# Shaping a minibinder against a NarL/FixJ family response regulator

The target is a DNA-binding response regulator of the NarL/FixJ family, from Bacteroidota. The site is a largely helical surface and a neighboring loop, where exposed hydrophobic side chains lie among charged ones.

Target sequence: MFKKVLVAEDLDTISLTVVHALQELGVADVRYVKYCDDAYLKIKRAIIDEEPFDLLISDLSFKTDHRENKLTSGEDLIEAVKKVQPTIKTIIFSIEDKSFRIKSLFNKLDINAYVLKGRNSIPELKKTIQRIYTDDEKIISDELSYALRDKSLCEIENYDIVLLRSLSKGLTVEEIVSEFRQSKIMPNSISSLEKRINKLKIYFKANNNVHLIALAKDFGLV

Starting binder, 65 residues: SLEILSGDQMRDVEAIRIFLDEYSAREPGPLAESIARKYDAARSFEDFMEVQRILLEIELEEMKQ

A model of the two together, with the target as the first chain:
Amino acid sequence: MFKKVLVAEDLDTISLTVVHALQELGVADVRYVKYCDDAYLKIKRAIIDEEPFDLLISDLSFKTDHRENKLTSGEDLIEAVKKVQPTIKTIIFSIEDKSFRIKSLFNKLDINAYVLKGRNSIPELKKTIQRIYTDDEKIISDELSYALRDKSLCEIENYDIVLLRSLSKGLTVEEIVSEFRQSKIMPNSISSLEKRINKLKIYFKANNNVHLIALAKDFGLV
Amino acid sequence: SLEILSGDQMRDVEAIRIFLDEYSAREPGPLAESIARKYDAARSFEDFMEVQRILLEIELEEMKQ
Repeated sequence: MFKKVLVAEDLDTISLTVVHALQELGVADVRYVKYCDDAYLKIKRAIIDEEPFDLLISDLSFKTDHRENKLTSGEDLIEAVKKVQPTIKTIIFSIEDKSFRIKSLFNKLDINAYVLKGRNSIPELKKTIQRIYTDDEKIISDELSYALRDKSLCEIENYDIVLLRSLSKGLTVEEIVSEFRQSKIMPNSISSLEKRINKLKIYFKANNNVHLIALAKDFGLV
Repeated sequence: SLEILSGDQMRDVEAIRIFLDEYSAREPGPLAESIARKYDAARSFEDFMEVQRILLEIELEEMKQ
């Protein structure tokens, strides 16, 4: 079982529940912090003490206050932590359920698992911790697998990534049509591209193409 | 007056000193001296955490290069 675990979570009741679940799994050393900057300090301190954390469990969203924090999200935290300790195992424990967002986290940050907060999330978190300890594989919880299947109507495909990259370069739809025809990417009509861009805007809840591109960059798709 | 720190907080404060000394060694100069003065003037745990946030910002900028 993991020996030393850090929990980064800003809600005390959730932190205590997660800490208790880790103690039930037999983790000898469980620490928790409310701020990403404090989590980073604990990680670096543990490295110099030669007692590094072997697992980080982090939320994505942390509340802001008048304290000026440099790391403001679980994404920022994991990115920084992996630069100083690349071998650390990572679980995101969050309410965020958007499949493209979750897939981006695995691709961009190389996280080990994602567990959706919800009614049965503590048993799922405990199961996930045991699985990444023994299997060293990327794990999506069963509840999240159901949520991702519901996205079959607007699954992000390689076609969509190429389209979003072209938009991010400032190409007009007409220029993208020409590029796709030259590359033999189908479909490649103006109406097909505009329909797909509209579906992507609905899926990402983007107000316009500029907002769509900004969200795509935020999620690591482009 | 100096705030009384827990044992865990004191270990954090000691770690911040080590990180400050590492920075001072690789980038000696007025900025390193300014941060050292902030550390020496610190009276509360929050004062030490402000020092750490400054060092973290420097480290994040170094990571971009």

All structures and binding effects described here come from computational prediction, and none has been measured.

The binder meets the site with two helices. Helix 1 lies along the target's Leu41, Lys42, Arg45 and Ile48. Helix 3 covers the target's Asp37 and Tyr40 and reaches the loop around its Lys70 and Leu71. Each step makes one or more substitutions in the running best, meaning the best binder so far, and is compared with it.

## The two contact helices

Step 1 makes R11L in helix 1, and predicted binding is essentially unchanged. The binder's Arg11 rests against the target's Arg45, whereas leucine finds no lasting partner. Nearby contacts rearrange: binder Asp8 trades its salt bridges to target Arg31 and Lys42 for one to Lys34, and binder Glu14 pairs with target Arg45. These gains may offset the losses. The starting design remains the running best.

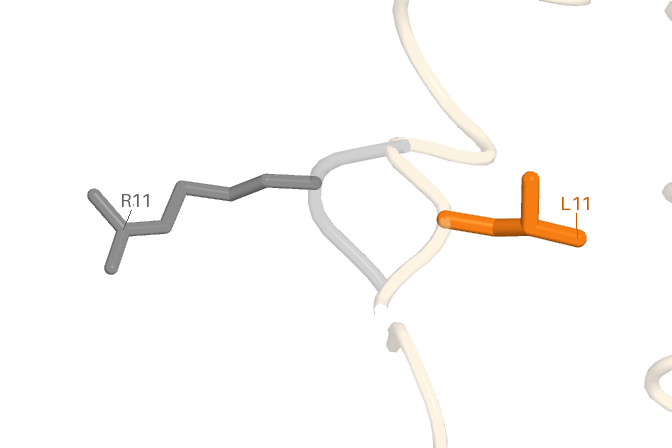
R11L, with the old binder overlaid on the new pose and no target residue near enough to draw; in the close-ups, old side chains are gray, new ones orange and target residues blue. In every panel, a dashed line is a polar contact in that particular model; the text follows the consensus of the predictions, so the two can differ.

Step 2 combines I16E in helix 1 with E57L in helix 3, and predicted binding is weaker. The binder's Ile16 originally touches target Leu41, and its Glu57 forms a salt bridge with target Lys70. The variant cannot be placed reliably, so its contacts are unknown. Putting a charge against leucine could hurt, as could removing an ion pair, but the two effects cannot be separated. Neither substitution is kept.

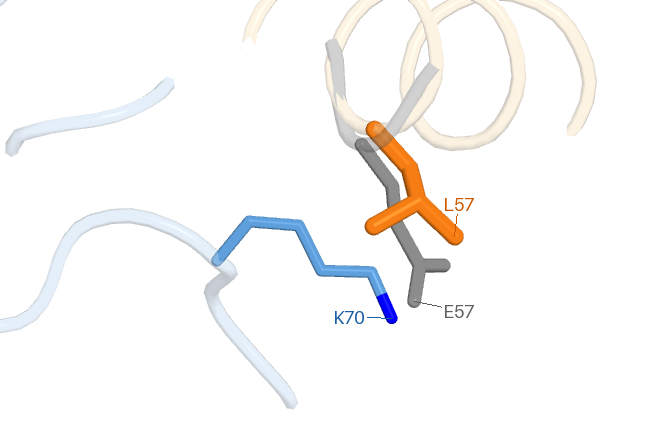
E57L beside the target's Lys70.

Step 3 pairs Q52N with L56I, both in helix 3, and gives much stronger predicted binding. The binder's Asn52 keeps the contact that glutamine makes with target Leu41, and its shorter amide adds a hydrogen bond to the backbone of target Asp37. Ile56 touches the same target residues as the leucine it replaces: Asp37, Tyr40, Lys70 and Leu71.

Nearby, binder Arg53 no longer sits close to the like charge of target Arg67 and settles against Glu68 and Asn69 in that loop, although binder Glu57 loses its salt bridge. The new hydrogen bond, the different branching of isoleucine and the reduced repulsion could all contribute, so neither substitution gets sole credit. Both enter the running best.

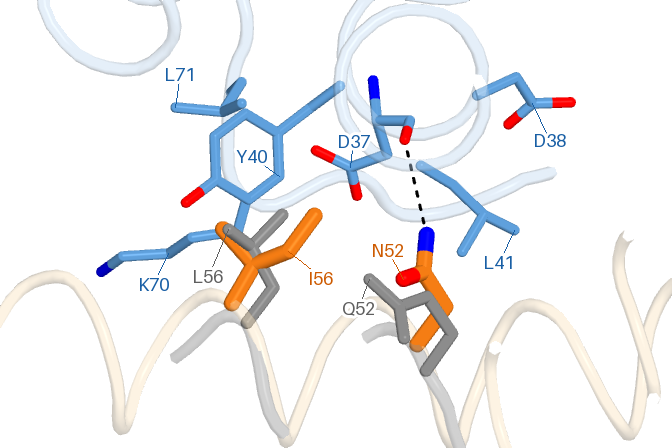
Q52N and L56I with the target's Asp37, Asp38, Tyr40, Leu41, Lys70 and Leu71.

## Helix 1 and the target's basic and hydrophobic side chains

With D8N in step 4, predicted binding becomes weaker. The binder's Asp8, near the start of helix 1, forms salt bridges with the target's Arg31, Lys42 and Arg45. Asparagine is about the same size but neutral, and it holds no persistent contact. Binder Asp12 also loses its bridge to target Arg45. This basic cluster appears to favor a negative charge, and Asp8 stays.

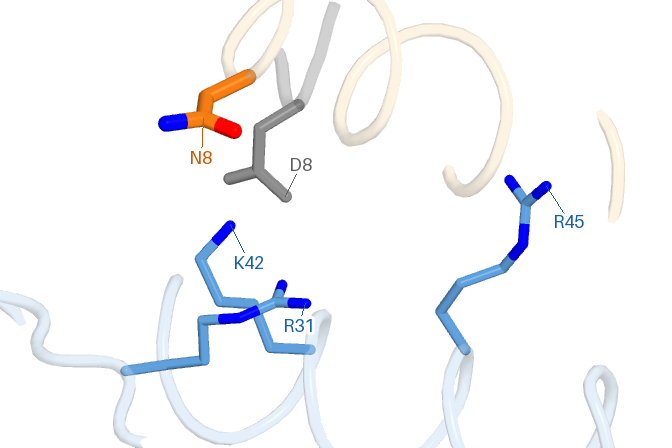
D8N with the target's Arg31, Lys42 and Arg45.

Step 5 introduces F19L, which makes predicted binding stronger. Farther along helix 1, Phe19 lies against the target's Leu41, Lys44 and Ile48, while leucine touches only Lys44 and Ile48. The contacts alone do not explain the gain, though a smaller hydrophobic side chain may sit more comfortably between the helices. Leu19 is carried forward.

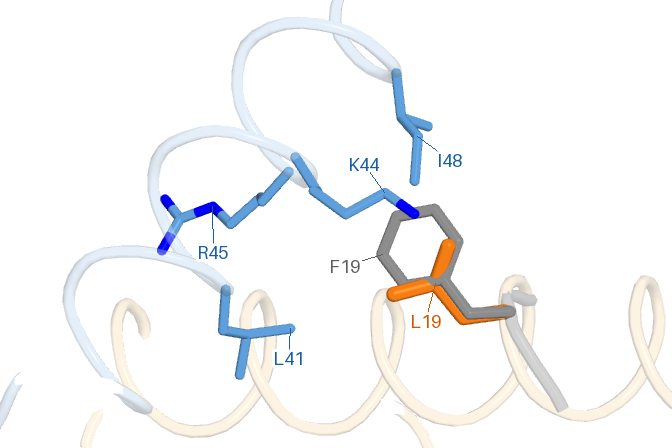
F19L among the target's Leu41, Lys44, Arg45 and Ile48.

## Around the target's Tyr40, Lys44 and Ile48

Step 6 tries I56K, and predicted binding is much weaker. The binder's lysine forms a salt bridge with target Asp37 and still touches Tyr40, but gives up isoleucine's contacts with target Lys70 and Leu71. The binder shifts, and its Glu46 and Arg53 lose contacts with the same target loop. The new ion pair apparently cannot replace compact nonpolar packing, so Ile56 is retained.

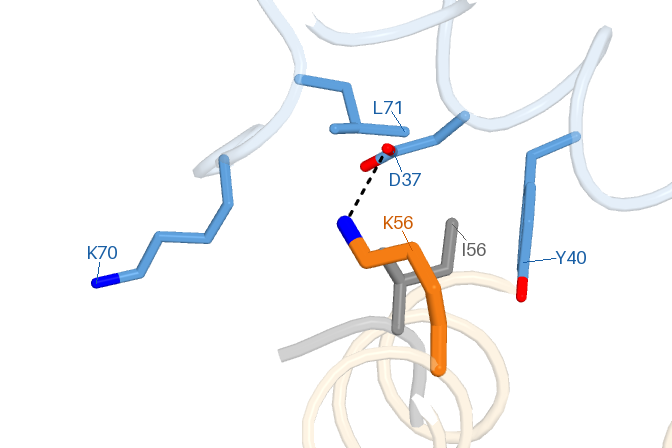
I56K with the target's Asp37, Tyr40, Lys70 and Leu71.

In step 7, I18V leaves predicted binding weaker. Either side chain at this helix 1 position touches the target's Ile48, so the partner does not change. Valine is one carbon smaller and probably covers less of that hydrophobic surface. The running best keeps Ile18.

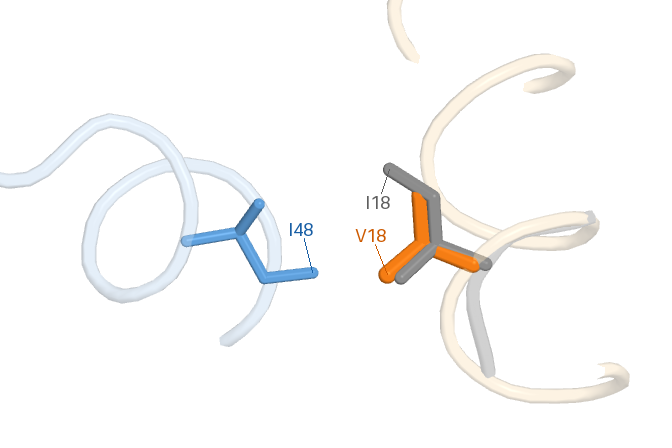
I18V next to the target's Ile48.

Step 8 makes E59D in helix 3, and predicted binding comes out stronger. Like the glutamate before it, binder Asp59 hydrogen-bonds to target Tyr40 and forms a salt bridge with target Lys44. Glutamate's additional packing against the tyrosine disappears, and binder Arg11 comes near the like charge of target Arg31, so the contacts offer no obvious reason for the gain. One possibility is that the shorter acid sacrifices less flexibility to make the same polar interactions. Asp59 joins the running best.

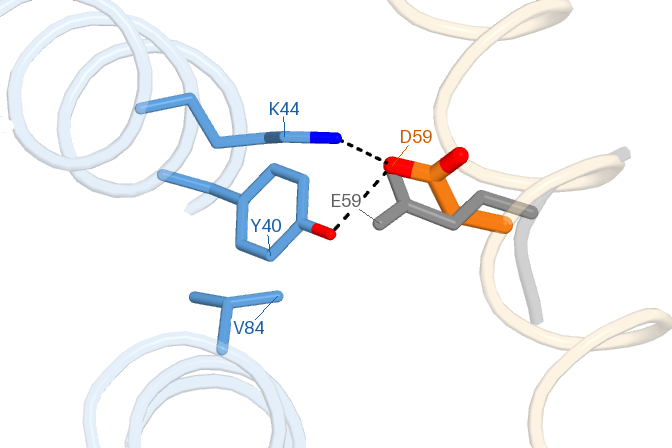
E59D with the target's Tyr40, Lys44 and Val84.

## Helix 1 across the target's Leu41

Step 9 brings in D12F, with much weaker predicted binding as the result. The binder's Asp12 sits against target Leu41 while pairing with target Lys42. Phenylalanine removes the charge and adds a bulky ring, either of which could disrupt that arrangement. No dependable bound model emerges to show which matters more, and the substitution is dropped.

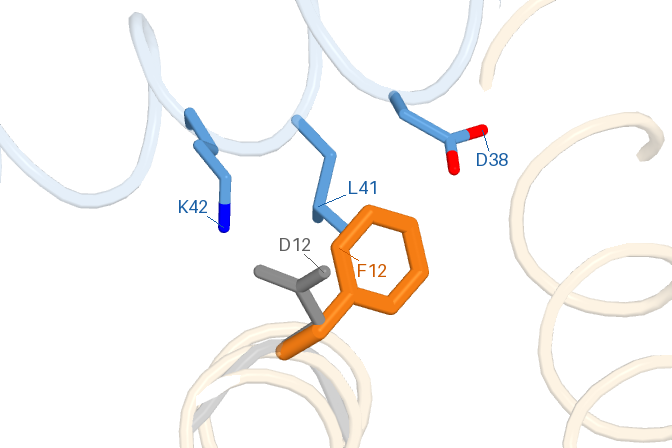
D12F overlaid on the earlier design's pose, with the target's Asp38, Leu41 and Lys42.

After A15F in step 10, predicted binding is about the same. The binder's Ala15 touches target Leu41 and Arg45, and the ring extends that reach to Lys44 and Ile48. Meanwhile, binder Leu19 loses its contact with target Lys44, so the ring may partly take over surface that a neighbor already covers. There is room for bulk here but no evident reward, and Ala15 stays.

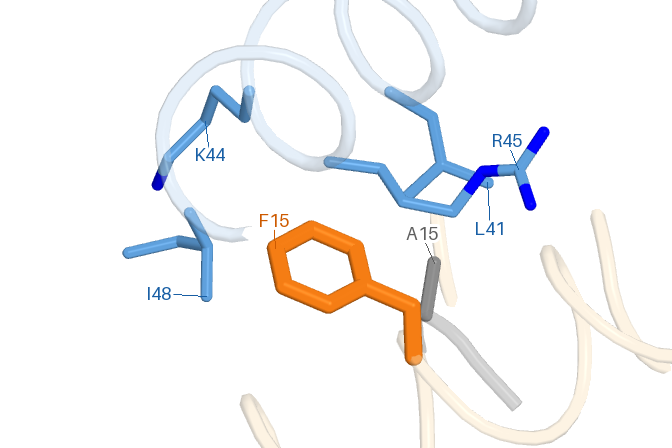
A15F among the target's Leu41, Lys44, Arg45 and Ile48.

## Helix 3 beside the target's Tyr40

Step 11 tests I56F, and predicted binding turns much weaker. The binder's new ring contacts target Cys36, Asp37 and Tyr40, but leaves target Lys70 and Leu71. The binder moves, losing its links to the target's His66 and Arg67 as well. Taken with the lysine variant, this suggests that position 56 needs a particular size and shape as well as hydrophobicity. Isoleucine remains.

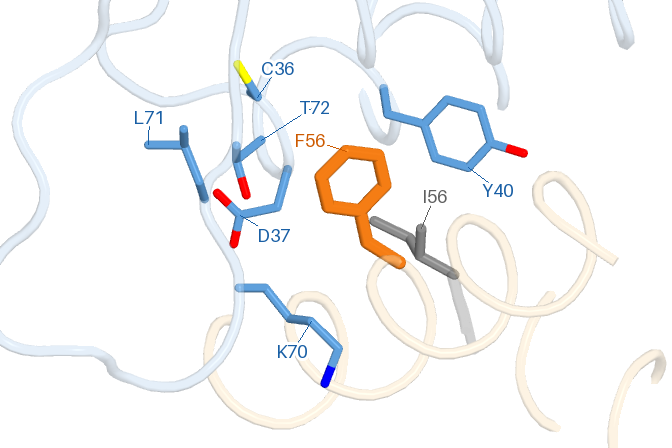
I56F with the target's Cys36, Asp37, Tyr40, Lys70, Leu71 and Thr72.

D59V, in step 12, makes predicted binding far weaker. Valine can form neither the binder aspartate's hydrogen bond to target Tyr40 nor its salt bridge to target Lys44, and it only grazes the tyrosine. Binder Glu57 regains its bridge to target Lys70, while contacts with target His66 and Arg67 are lost. Both acids tried at position 59 make the polar interactions that valine lacks, which points to the carboxylate as the useful feature. Asp59 is kept.

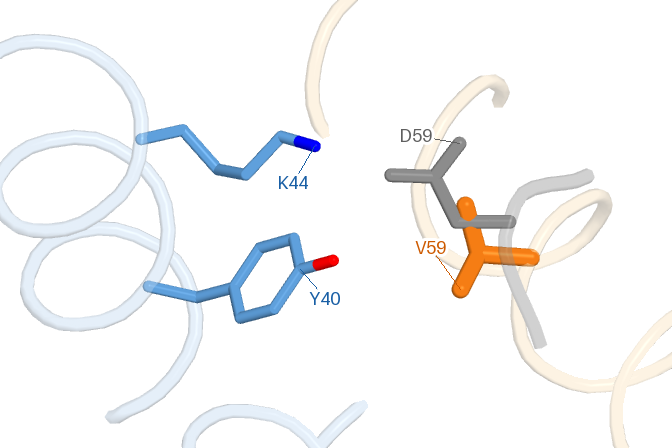
D59V beside the target's Tyr40 and Lys44.

## Helix 1 and the loop before it

Step 13 makes D12K, and predicted binding is much weaker. The binder's acid, which pairs with target Lys42, becomes a positive side chain that would be expected to repel it. That explanation is an inference, because the variant's position on the target is uncertain. Both replacements tried here remove the negative charge and fare poorly, and Asp12 stays.

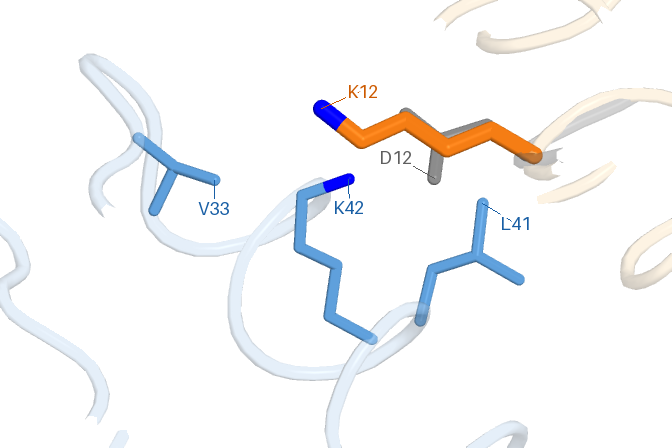
D12K overlaid on the earlier design's pose, with the target's Val33, Leu41 and Lys42.

With I4V in step 14, predicted binding holds about level. This residue lies in the binder's N-terminal loop, where neither side chain engages the target consistently. The same trim is costly at binder position 18, plausibly because that isoleucine does touch the target. I4V is not adopted.

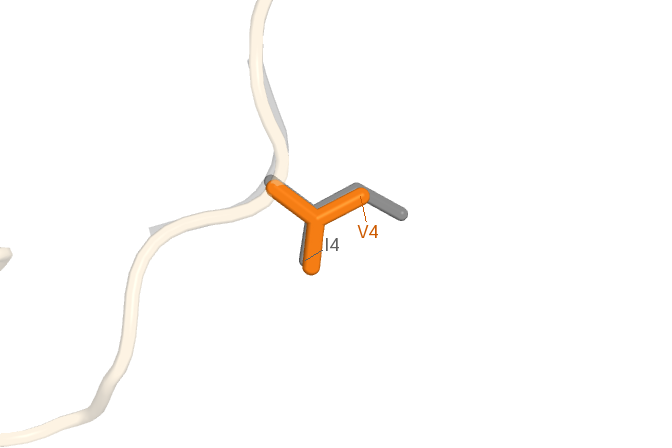
I4V, with no target residue close enough to be drawn.

## Both helices and the target's basic patch

Step 15 combines L19F with I56K, and predicted binding is far weaker. The binder gives up Leu19, which touches target Lys44 and Ile48, and Ile56, which spans the target's helix and loop. The variant has no trustworthy bound arrangement. Earlier single substitutions favor leucine over phenylalanine at 19 and isoleucine over lysine at 56, so both may contribute, though their shares here are unknown. Both are discarded.

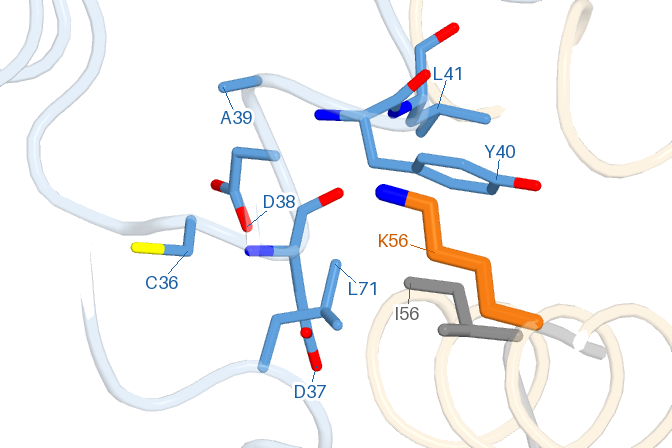
I56K overlaid on the earlier design's pose, with target residues including Asp37, Tyr40, Leu41 and Leu71.

Step 16 joins D8N with F45I and yields weaker predicted binding. In the running best, binder Asp8 forms a salt bridge with target Lys42, which asparagine reduces to a hydrogen bond. The binder's Phe45, in helix 3, only brushes target Asp38 and Arg67, and isoleucine makes no sustained contact. The loss agrees with step 4, but an effect of F45I cannot be excluded. Neither is carried forward.

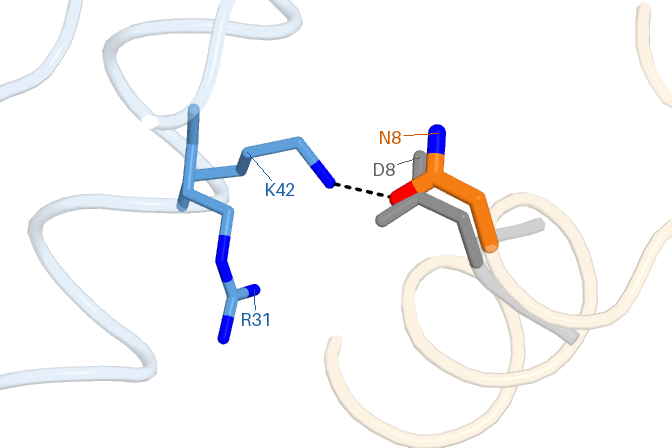
D8N with the target's Arg31 and Lys42.

Step 17 applies R11L to the present running best, and predicted binding is much weaker. Here the binder's Arg11 forms a salt bridge with target Asp49 and a backbone hydrogen bond with target Arg45, despite the positive charges nearby. Leucine only skims target Asp38 and Leu41. Binder Gln9 picks up contacts with target Val33 and Lys34, but binder Asp8 and Asp12 both lose their bridges to target Lys42.

The same substitution is neutral in step 1. Arginine seems to have acquired a larger role as the interface changed, so tolerance in one design need not transfer to its descendants. Arg11 stays.

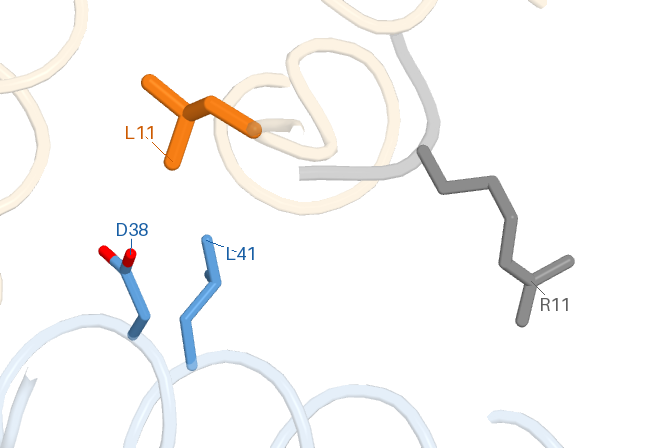
R11L, with the old binder overlaid on the new pose, beside the target's Asp38 and Leu41.

## The whole interface

The overall best is the design from step 8, carrying F19L, Q52N, L56I and E59D. Its predicted binding is much stronger than that of the starting design, and its interface is modelled with confidence.

Final binder: SLEILSGDQMRDVEAIRILLDEYSAREPGPLAESIARKYDAARSFEDFMEVNRILIEIDLEEMKQ

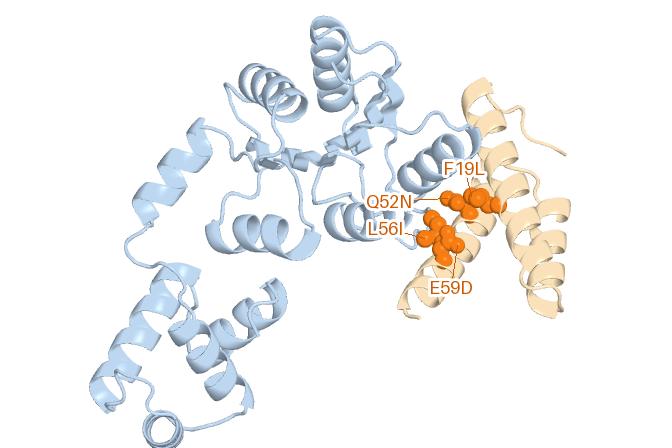
The final complex, with the target pale blue, the binder pale orange and side chains that differ from the start shown as orange spheres.

On binder helix 1, the predictions favor acids at positions 8 and 12 facing target Lys42 and, in this design, arginine at 11 reaching target Asp49. Farther along, they favor the binder's aliphatic Ile18 and Leu19 against target Ile48. Binder position 15 accepts either alanine or phenylalanine, and trimming position 4 makes little difference.

On helix 3, they favor a branched aliphatic side chain at 56, between the target's Tyr40 and Leu71. Isoleucine there does best in combination with binder Asn52, which reaches the backbone of target Asp37. Binder position 59 calls for an acid, preferably aspartate, to engage target Tyr40 and Lys44 together.

The predictions argue against removing or reversing the binder's negative charges at 8, 12 and 59, shortening its Ile18, placing phenylalanine at 19 or 56, and putting lysine at 56, even when that adds a salt bridge.